User: The target is a bacterial AsnC/Lrp transcription regulator ligand binding domain-containing protein, and the binder is an antibody Fv.

Target sequence: MVAAYVLIETVPGKNVKNVRGDILRIKGVKSAEYVTGPYDVVARIEAKDMTDITQIVAIKIQSIKGIAKTITLVVLT

Starting design: VH: EVQLQQSGPELVKPGASVKISCKASGYTSTNFFMNWVKQSHGKSLEWIGDIFWENDVPSYNQKFKARATLTVDKSSSTAYMELRSLTSEDSAVYYCVKDNEGSYIHYTLEVWGTGTTVTVSS VL: DIVMTQSPASLAVSLGQRATISCRASKSVTLLGINFLHWYQQKPGQPPKLLIYLASNLESGVPVRFSGSGSGTDFTLNIHPVEEEDVATYYCQHDIQLPLTFGSGTKLEIK

Backbone model:
Amino acid sequence: MVAAYVLIETVPGKNVKNVRGDILRIKGVKSAEYVTGPYDVVARIEAKDMTDITQIVAIKIQSIKGIAKTITLVVLT
Amino acid sequence: EVQLQQSGPELVKPGASVKISCKASGYTSTNFFMNWVKQSHGKSLEWIGDIFWENDVPSYNQKFKARATLTVDKSSSTAYMELRSLTSEDSAVYYCVKDNEGSYIHYTLEVWGTGTTVTVSS
Amino acid sequence: DIVMTQSPASLAVSLGQRATISCRASKSVTLLGINFLHWYQQKPGQPPKLLIYLASNLESGVPVRFSGSGSGTDFTLNIHPVEEEDVATYYCQHDIQLPLTFGSGTKLEIK
């Protein structure tokens, strides 16, 4: 199992009230929380390998309406 | 192997509610959605909604959102669909359907339940 | 909602011949080279059964005489050679976005 944290910036001026909920319905997502600071949501994902982590981020997370950009922080242990 | 056993047929009056159960067995992870699908007159298929087994969070087709409630009782491995304010158009076969456990990107409707016939008499 | 249009609504095919079923989506169901389009077979009196996933992959236990192809908005299910046991209704379905939607079905008969 491989884990990552994803920092998510939402689109300014967009109605973003369901972005956390949309992330939480993605398989492999373990948590998603609204946060303060330069990013709006932090999600934790777990998957079988790095290929799956990449697919979760690129295909499922980044396709959500209202997401501007993401940064993926892979857990090194 | 995964099996989905649904509750028996229902005969109800217009305006009433029905609650259908779907007992799941043989699954190996909670990383799946239990879906509900309506089939009218043995033909058209409509997705009602799903519920994520891991976190109990439902999503609904907007067409059904005001009248449908999806829940899971994990202690009994049973999913439920309640449909309210029934009309004759709700007479159909209702399936619970488990999607695949092995993919993070596609959610194929892999295992279909036995089906529950609901008849709304006028 | 993505509208899934199947054609024909029904077809009759002689044993051993080819059946071709079309499914067209009102919006692309392809993302990053992945086709979020699936085919189901429903025999009379039974629930639907997954036949092909991601446009072209056979589900376990499905005979190789079934094949799928296509991308974007246009997809095809082929059955060759057609056998007696293939009498059923076939549905396409997408899962690229919510709500999930199905085609209206194509009934296959033996003539």

How does the antibody sit?

Advisor: All structures and outcomes here are computed rather than measured, so real binding may differ. Numbering runs sequentially along each chain; antibody residues are marked heavy or light.

Heavy D50 and D99 form salt bridges with target R25 and K27, respectively, and heavy F33 lies against both. Heavy E54 pairs with target K30. From CDR-H3, heavy Y104 spans target K27, G28, A47, D52 and I56, while heavy I105 rests on helical Q55, I59 and K60.

User: The first step is heavy N31->V + heavy S103->T + light F36->L. Heavy N31 leans on target K27, heavy S103 grazes it, and light F36 brushes target I59. What happens?

Advisor: Predicted binding is greatly reduced. No reliable pose emerges, so the contacts cannot say which mutation is responsible.

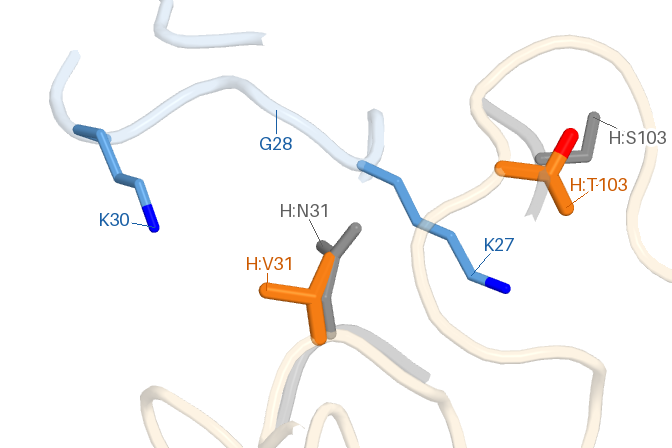
Heavy N31->V + heavy S103->T near target K27, G28 and K30, with old side chains gray, new ones orange and target residues blue. Dashes in these pictures mark polar contacts in a single prediction; the text goes by what most predictions agree on, which may be fewer bonds.

User: What about heavy N55->M + heavy I105->L? The asparagine hydrogen-bonds to the target L24 backbone; the isoleucine sits on the helix and bonds to K60 through its backbone.

Advisor: The variant underperforms in silico. Heavy M55 only skims target L24 and K30, and heavy L105 keeps the backbone bond but stops packing against K60. Light L98 also leaves target R25. Methionine's inability to replace the amide's hydrogen bond may contribute.

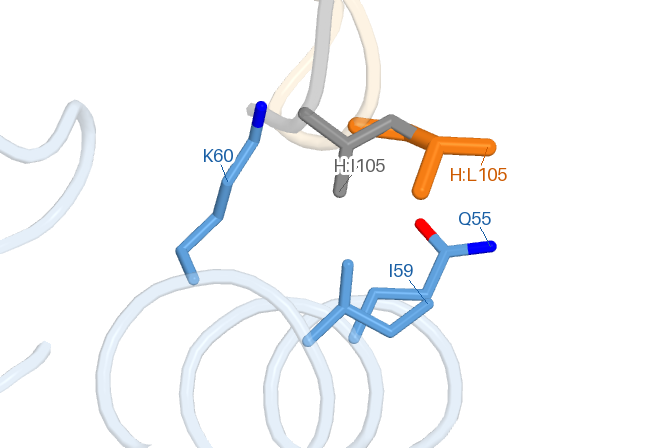
Heavy I105->L beside target Q55, I59 and K60.

User: Heavy D50 and S59 both bond to target R25. How does heavy D50->W + heavy S59->Q + heavy I105->F fare, also changing the helix contact?

Advisor: It is far inferior by the score, without a dependable pose. Lost charge pairing and added bulk are both plausible causes.

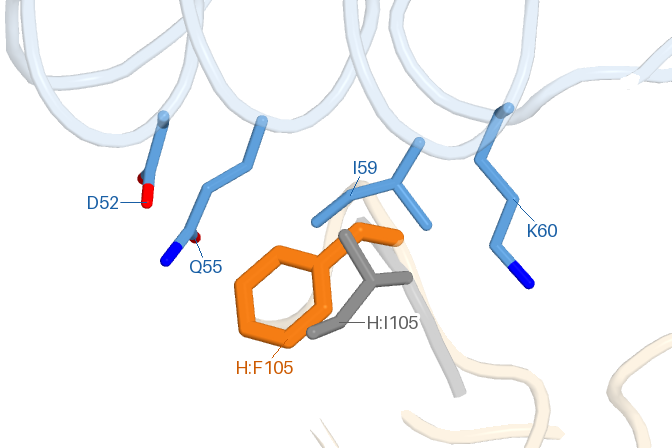
Heavy I105->F with target D52, Q55, I59 and K60.

User: Take heavy F33->K + heavy D99->I + heavy Y107->K. All three original residues contact target K27, the tyrosine bonding to its backbone.

Advisor: This is predicted to destabilize the complex severely, leaving its arrangement uncertain. Removing an acid and adding lysines beside a positively charged loop probably creates repulsion.

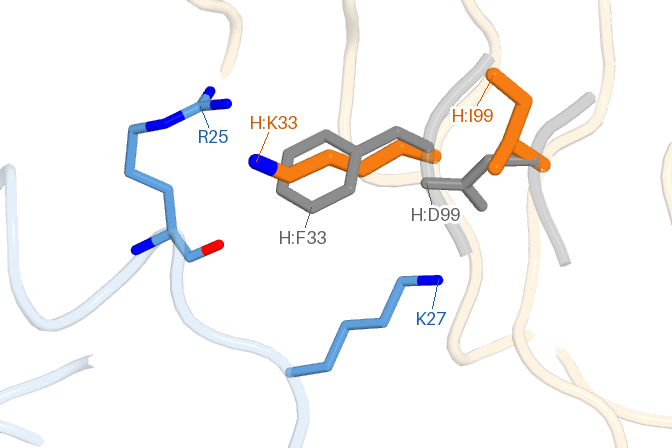
Heavy F33->K + heavy D99->I overlaid on the baseline pose, with target R25 and K27.

User: And heavy N100->L + light L31->Y + light F36->R? Heavy N100 makes a backbone hydrogen bond with target K27; both light residues graze target I59.

Advisor: Predicted affinity decreases sharply, and the antibody has no clear placement. Arginine may be a poor neighbor for hydrophobic I59, though its effect is not isolated.

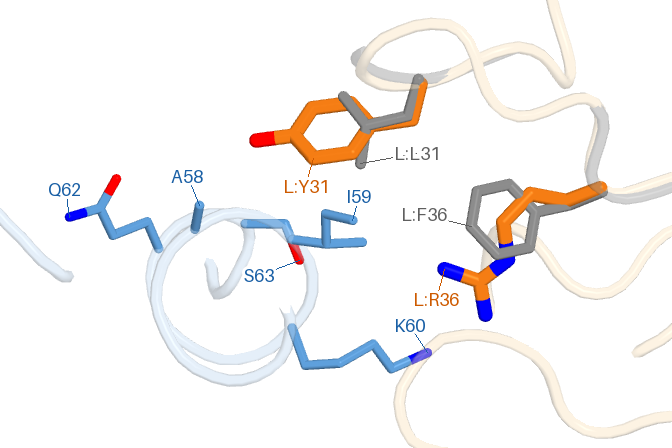
Light L31->Y + light F36->R overlaid on the baseline pose, with target A58, I59, K60, Q62 and S63.

User: Next is heavy N100->F + heavy Y107->F + light L32->K. The heavy residues hydrogen-bond with target K27, and the leucine lies against target A58 and I59.

Advisor: Predicted binding is reduced. Heavy F100 retains the backbone bond, and light K32 gains one to the target A58 backbone. Heavy F107 still packs but lacks the hydroxyl that reached the K27 backbone, a possible cost.

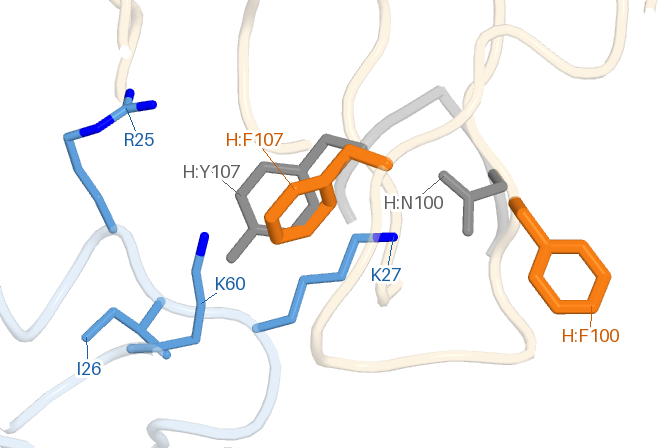
Heavy Y107->F + heavy N100->F around target R25, I26, K27 and K60.

User: What of heavy F32->I + heavy S103->Q + light L31->Q? The heavy residues just reach target K27, and the leucine just reaches target I59 and S63.

Advisor: The result is inferior by the score. Light Q31 settles against I59 and heavy V57 against target R25, but heavy Y107 loses its K27 bond and light L98 its R25 packing. These indirect shifts offer no clear explanation.

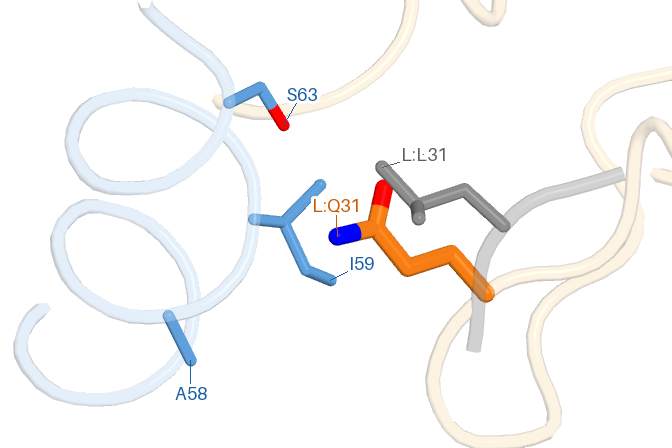
Light L31->Q near target A58, I59 and S63.

User: Suppose the step is heavy D50->W + heavy S59->A, replacing the salt bridge and hydrogen bond to target R25.

Advisor: Predicted affinity decreases. Heavy W50 finds no lasting contact and heavy A59 hardly reaches R25, while hydrogen bonds around CDR-H3 rearrange. The arginine likely prefers its polar partners.

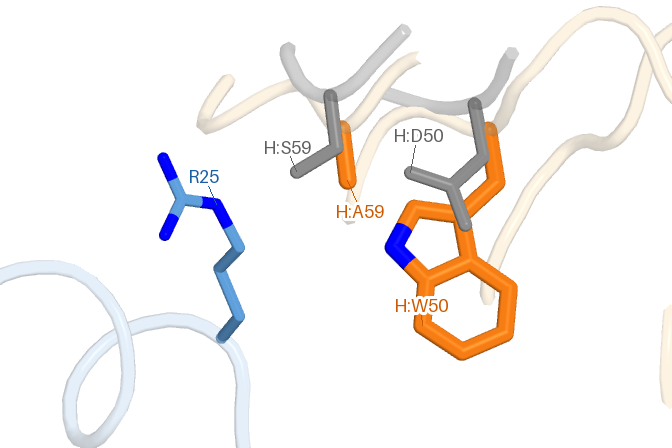
Heavy S59->A + heavy D50->W beside target R25.

User: How about heavy N55->H + heavy S103->G? The asparagine bonds to the target L24 backbone, and the serine grazes target K27.

Advisor: This outperforms the baseline in silico, and both mutations carry forward. Heavy H55 packs against target L24 and K30 and bonds to the V29 backbone; heavy G103 still grazes K27. Heavy F52 spreads onto target L24, R25 and I26, although heavy Y107 loses its K27 bond and K60 packing. Histidine may suit this spot by combining a flat ring with hydrogen bonding, but glycine could share the credit.

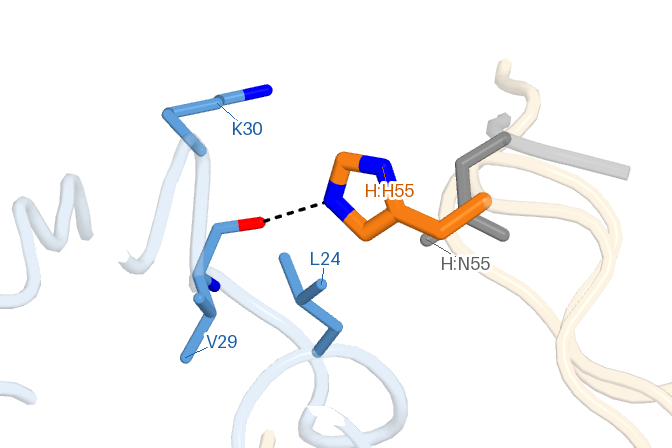
Heavy N55->H with target L24, V29 and K30.

User: From this baseline, what does heavy F33->W + heavy I105->R do? The phenylalanine covers target R25 and K27, and the isoleucine target Q55, I59 and K60.

Advisor: It underperforms badly in silico, with no trustworthy pose. Tryptophan might crowd the loop, and arginine might repel K60.

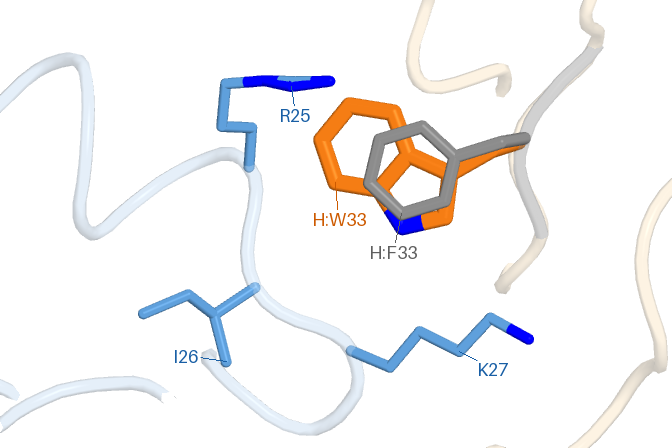
Heavy F33->W overlaid on the baseline pose, with target R25, I26 and K27.

User: Consider heavy Y104->D + light F36->R. The tyrosine has its broad footprint and now bonds to the target K48 backbone; the phenylalanine brushes target I59.

Advisor: Predicted binding is much reduced, and the pose is unresolved. Aspartate cannot cover the ring's surface and may repel target D52, though light R36 also appeared in an earlier steep decline.

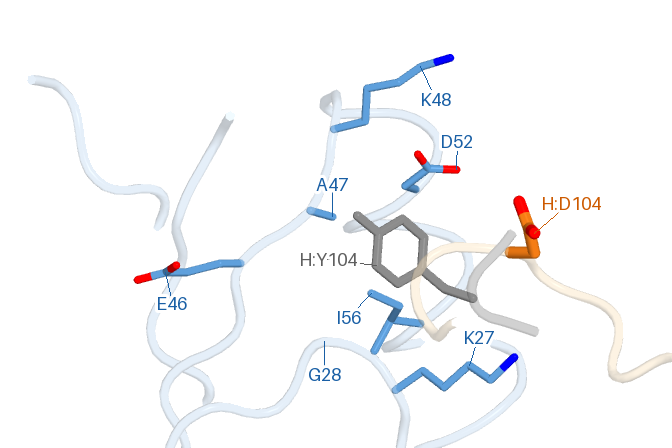
Heavy Y104->D overlaid on the baseline pose, with target K27, G28, E46, A47, K48, D52 and I56.

User: And heavy N100->T + heavy I105->V, where the old residues make backbone bonds with target K27 and K60, respectively?

Advisor: Predicted affinity decreases steeply. Yet both bonds survive, and heavy V105 keeps the helix packing and adds target I56. The contacts do not explain this drop.

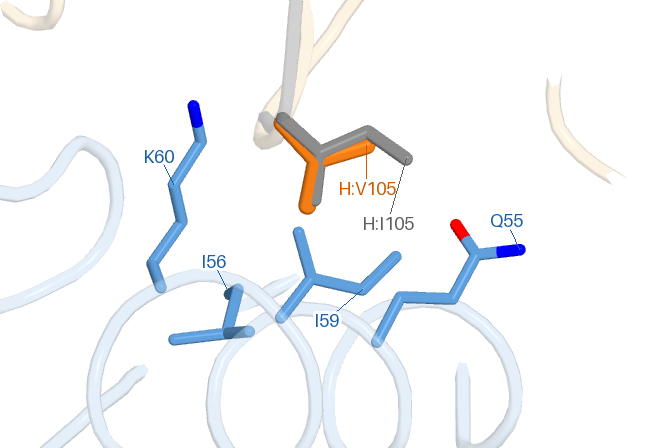
Heavy I105->V against target Q55, I56, I59 and K60.

User: Take heavy N31->D + heavy I105->P + light L98->I. The asparagine touches target K27 and now bonds to the G28 backbone, the isoleucine holds the helix, and the leucine skims target R25.

Advisor: This is predicted to destabilize the complex substantially. Heavy D31 preserves its contacts and heavy Y107 regains its lost ones, but light I98 disengages, heavy P105 only brushes target Q55, and heavy Y104 leaves target K27, G28 and A47. Proline lacks a backbone NH and may distort CDR-H3.

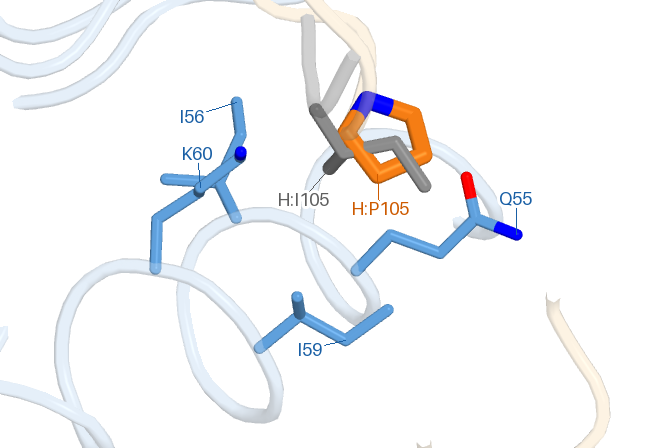
Heavy I105->P with target Q55, I56, I59 and K60.

User: What about heavy Y104->V + light I34->S? The tyrosine spans target loop, strand and helix; the isoleucine grazes target Q55 and I59.

Advisor: The variant is far inferior by the score and cannot be placed reliably. Like aspartate, valine is probably too small to replace the ring, although neither is tested alone.

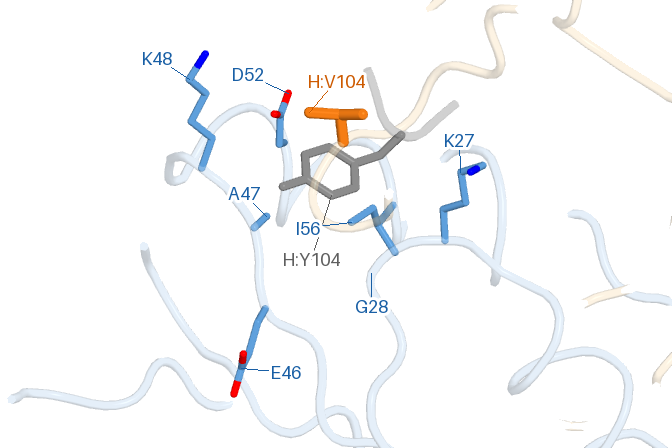
Heavy Y104->V with target K27, G28, E46, A47, K48, D52 and I56.

User: How does heavy N31->D + heavy F33->L + heavy F52->K fare? The asparagine contacts target K27 and G28, heavy F33 covers R25 and K27, and heavy F52 lies along L24 through K27.

Advisor: Predicted affinity increases, making this the new baseline. Heavy D31 adds a salt bridge with target K30, while heavy L33 keeps only R25. Heavy K52 packs against R25 and bonds to the target L24 and I26 backbones. Heavy H55 shifts its bond to the K30 backbone, and heavy V57 moves onto target G21 and L24. Lysine probably suits this basic loop because it reaches backbone carbonyls, but no mutation earns sole credit: heavy D31 also featured in a losing step.

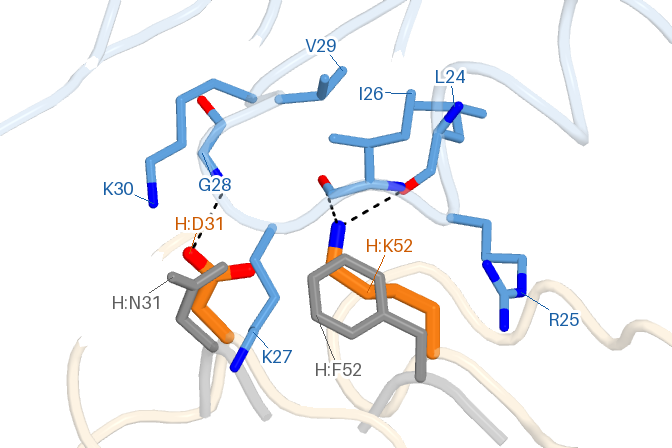
Heavy F52->K + heavy N31->D along target L24, R25, I26, K27, G28, V29 and K30.

User: Which design is best overall?

Advisor: The one carrying heavy N31->D + heavy F33->L + heavy F52->K + heavy N55->H + heavy S103->G. Its predicted binding is greatly improved over the start, with a confidently modelled interface.

Final design: VH: EVQLQQSGPELVKPGASVKISCKASGYTSTDFLMNWVKQSHGKSLEWIGDIKWEHDVPSYNQKFKARATLTVDKSSSTAYMELRSLTSEDSAVYYCVKDNEGGYIHYTLEVWGTGTTVTVSS VL: DIVMTQSPASLAVSLGQRATISCRASKSVTLLGINFLHWYQQKPGQPPKLLIYLASNLESGVPVRFSGSGSGTDFTLNIHPVEEEDVATYYCQHDIQLPLTFGSGTKLEIK

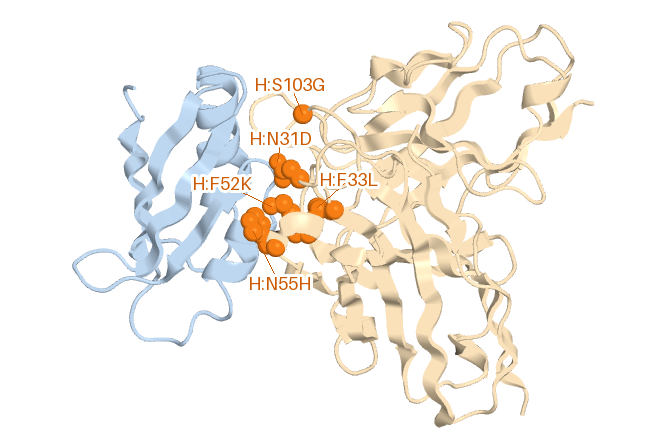
The whole final complex, target pale blue and binder pale orange, with side chains that differ from the start as orange spheres.

User: What does this target want from a binder?

Advisor: The predictions favor acids at heavy 50, 99 and 31, facing target R25, K27 and K30, with heavy S59 supporting R25. They favor hydrogen-bond donors along the target backbone, as heavy K52, H55 and Y107 provide, and accommodate smaller residues at heavy 33 and 103. Heavy Y104 supplies a broad aromatic surface, and heavy I105 and light L31, L32 and F36 give target I59 hydrophobic neighbors.

With the caveat that mutations always come in groups, the predictions argue against removing the partners of R25 and K27, shrinking heavy Y104, placing arginine at light 36, or replacing heavy I105, even with leucine or valine.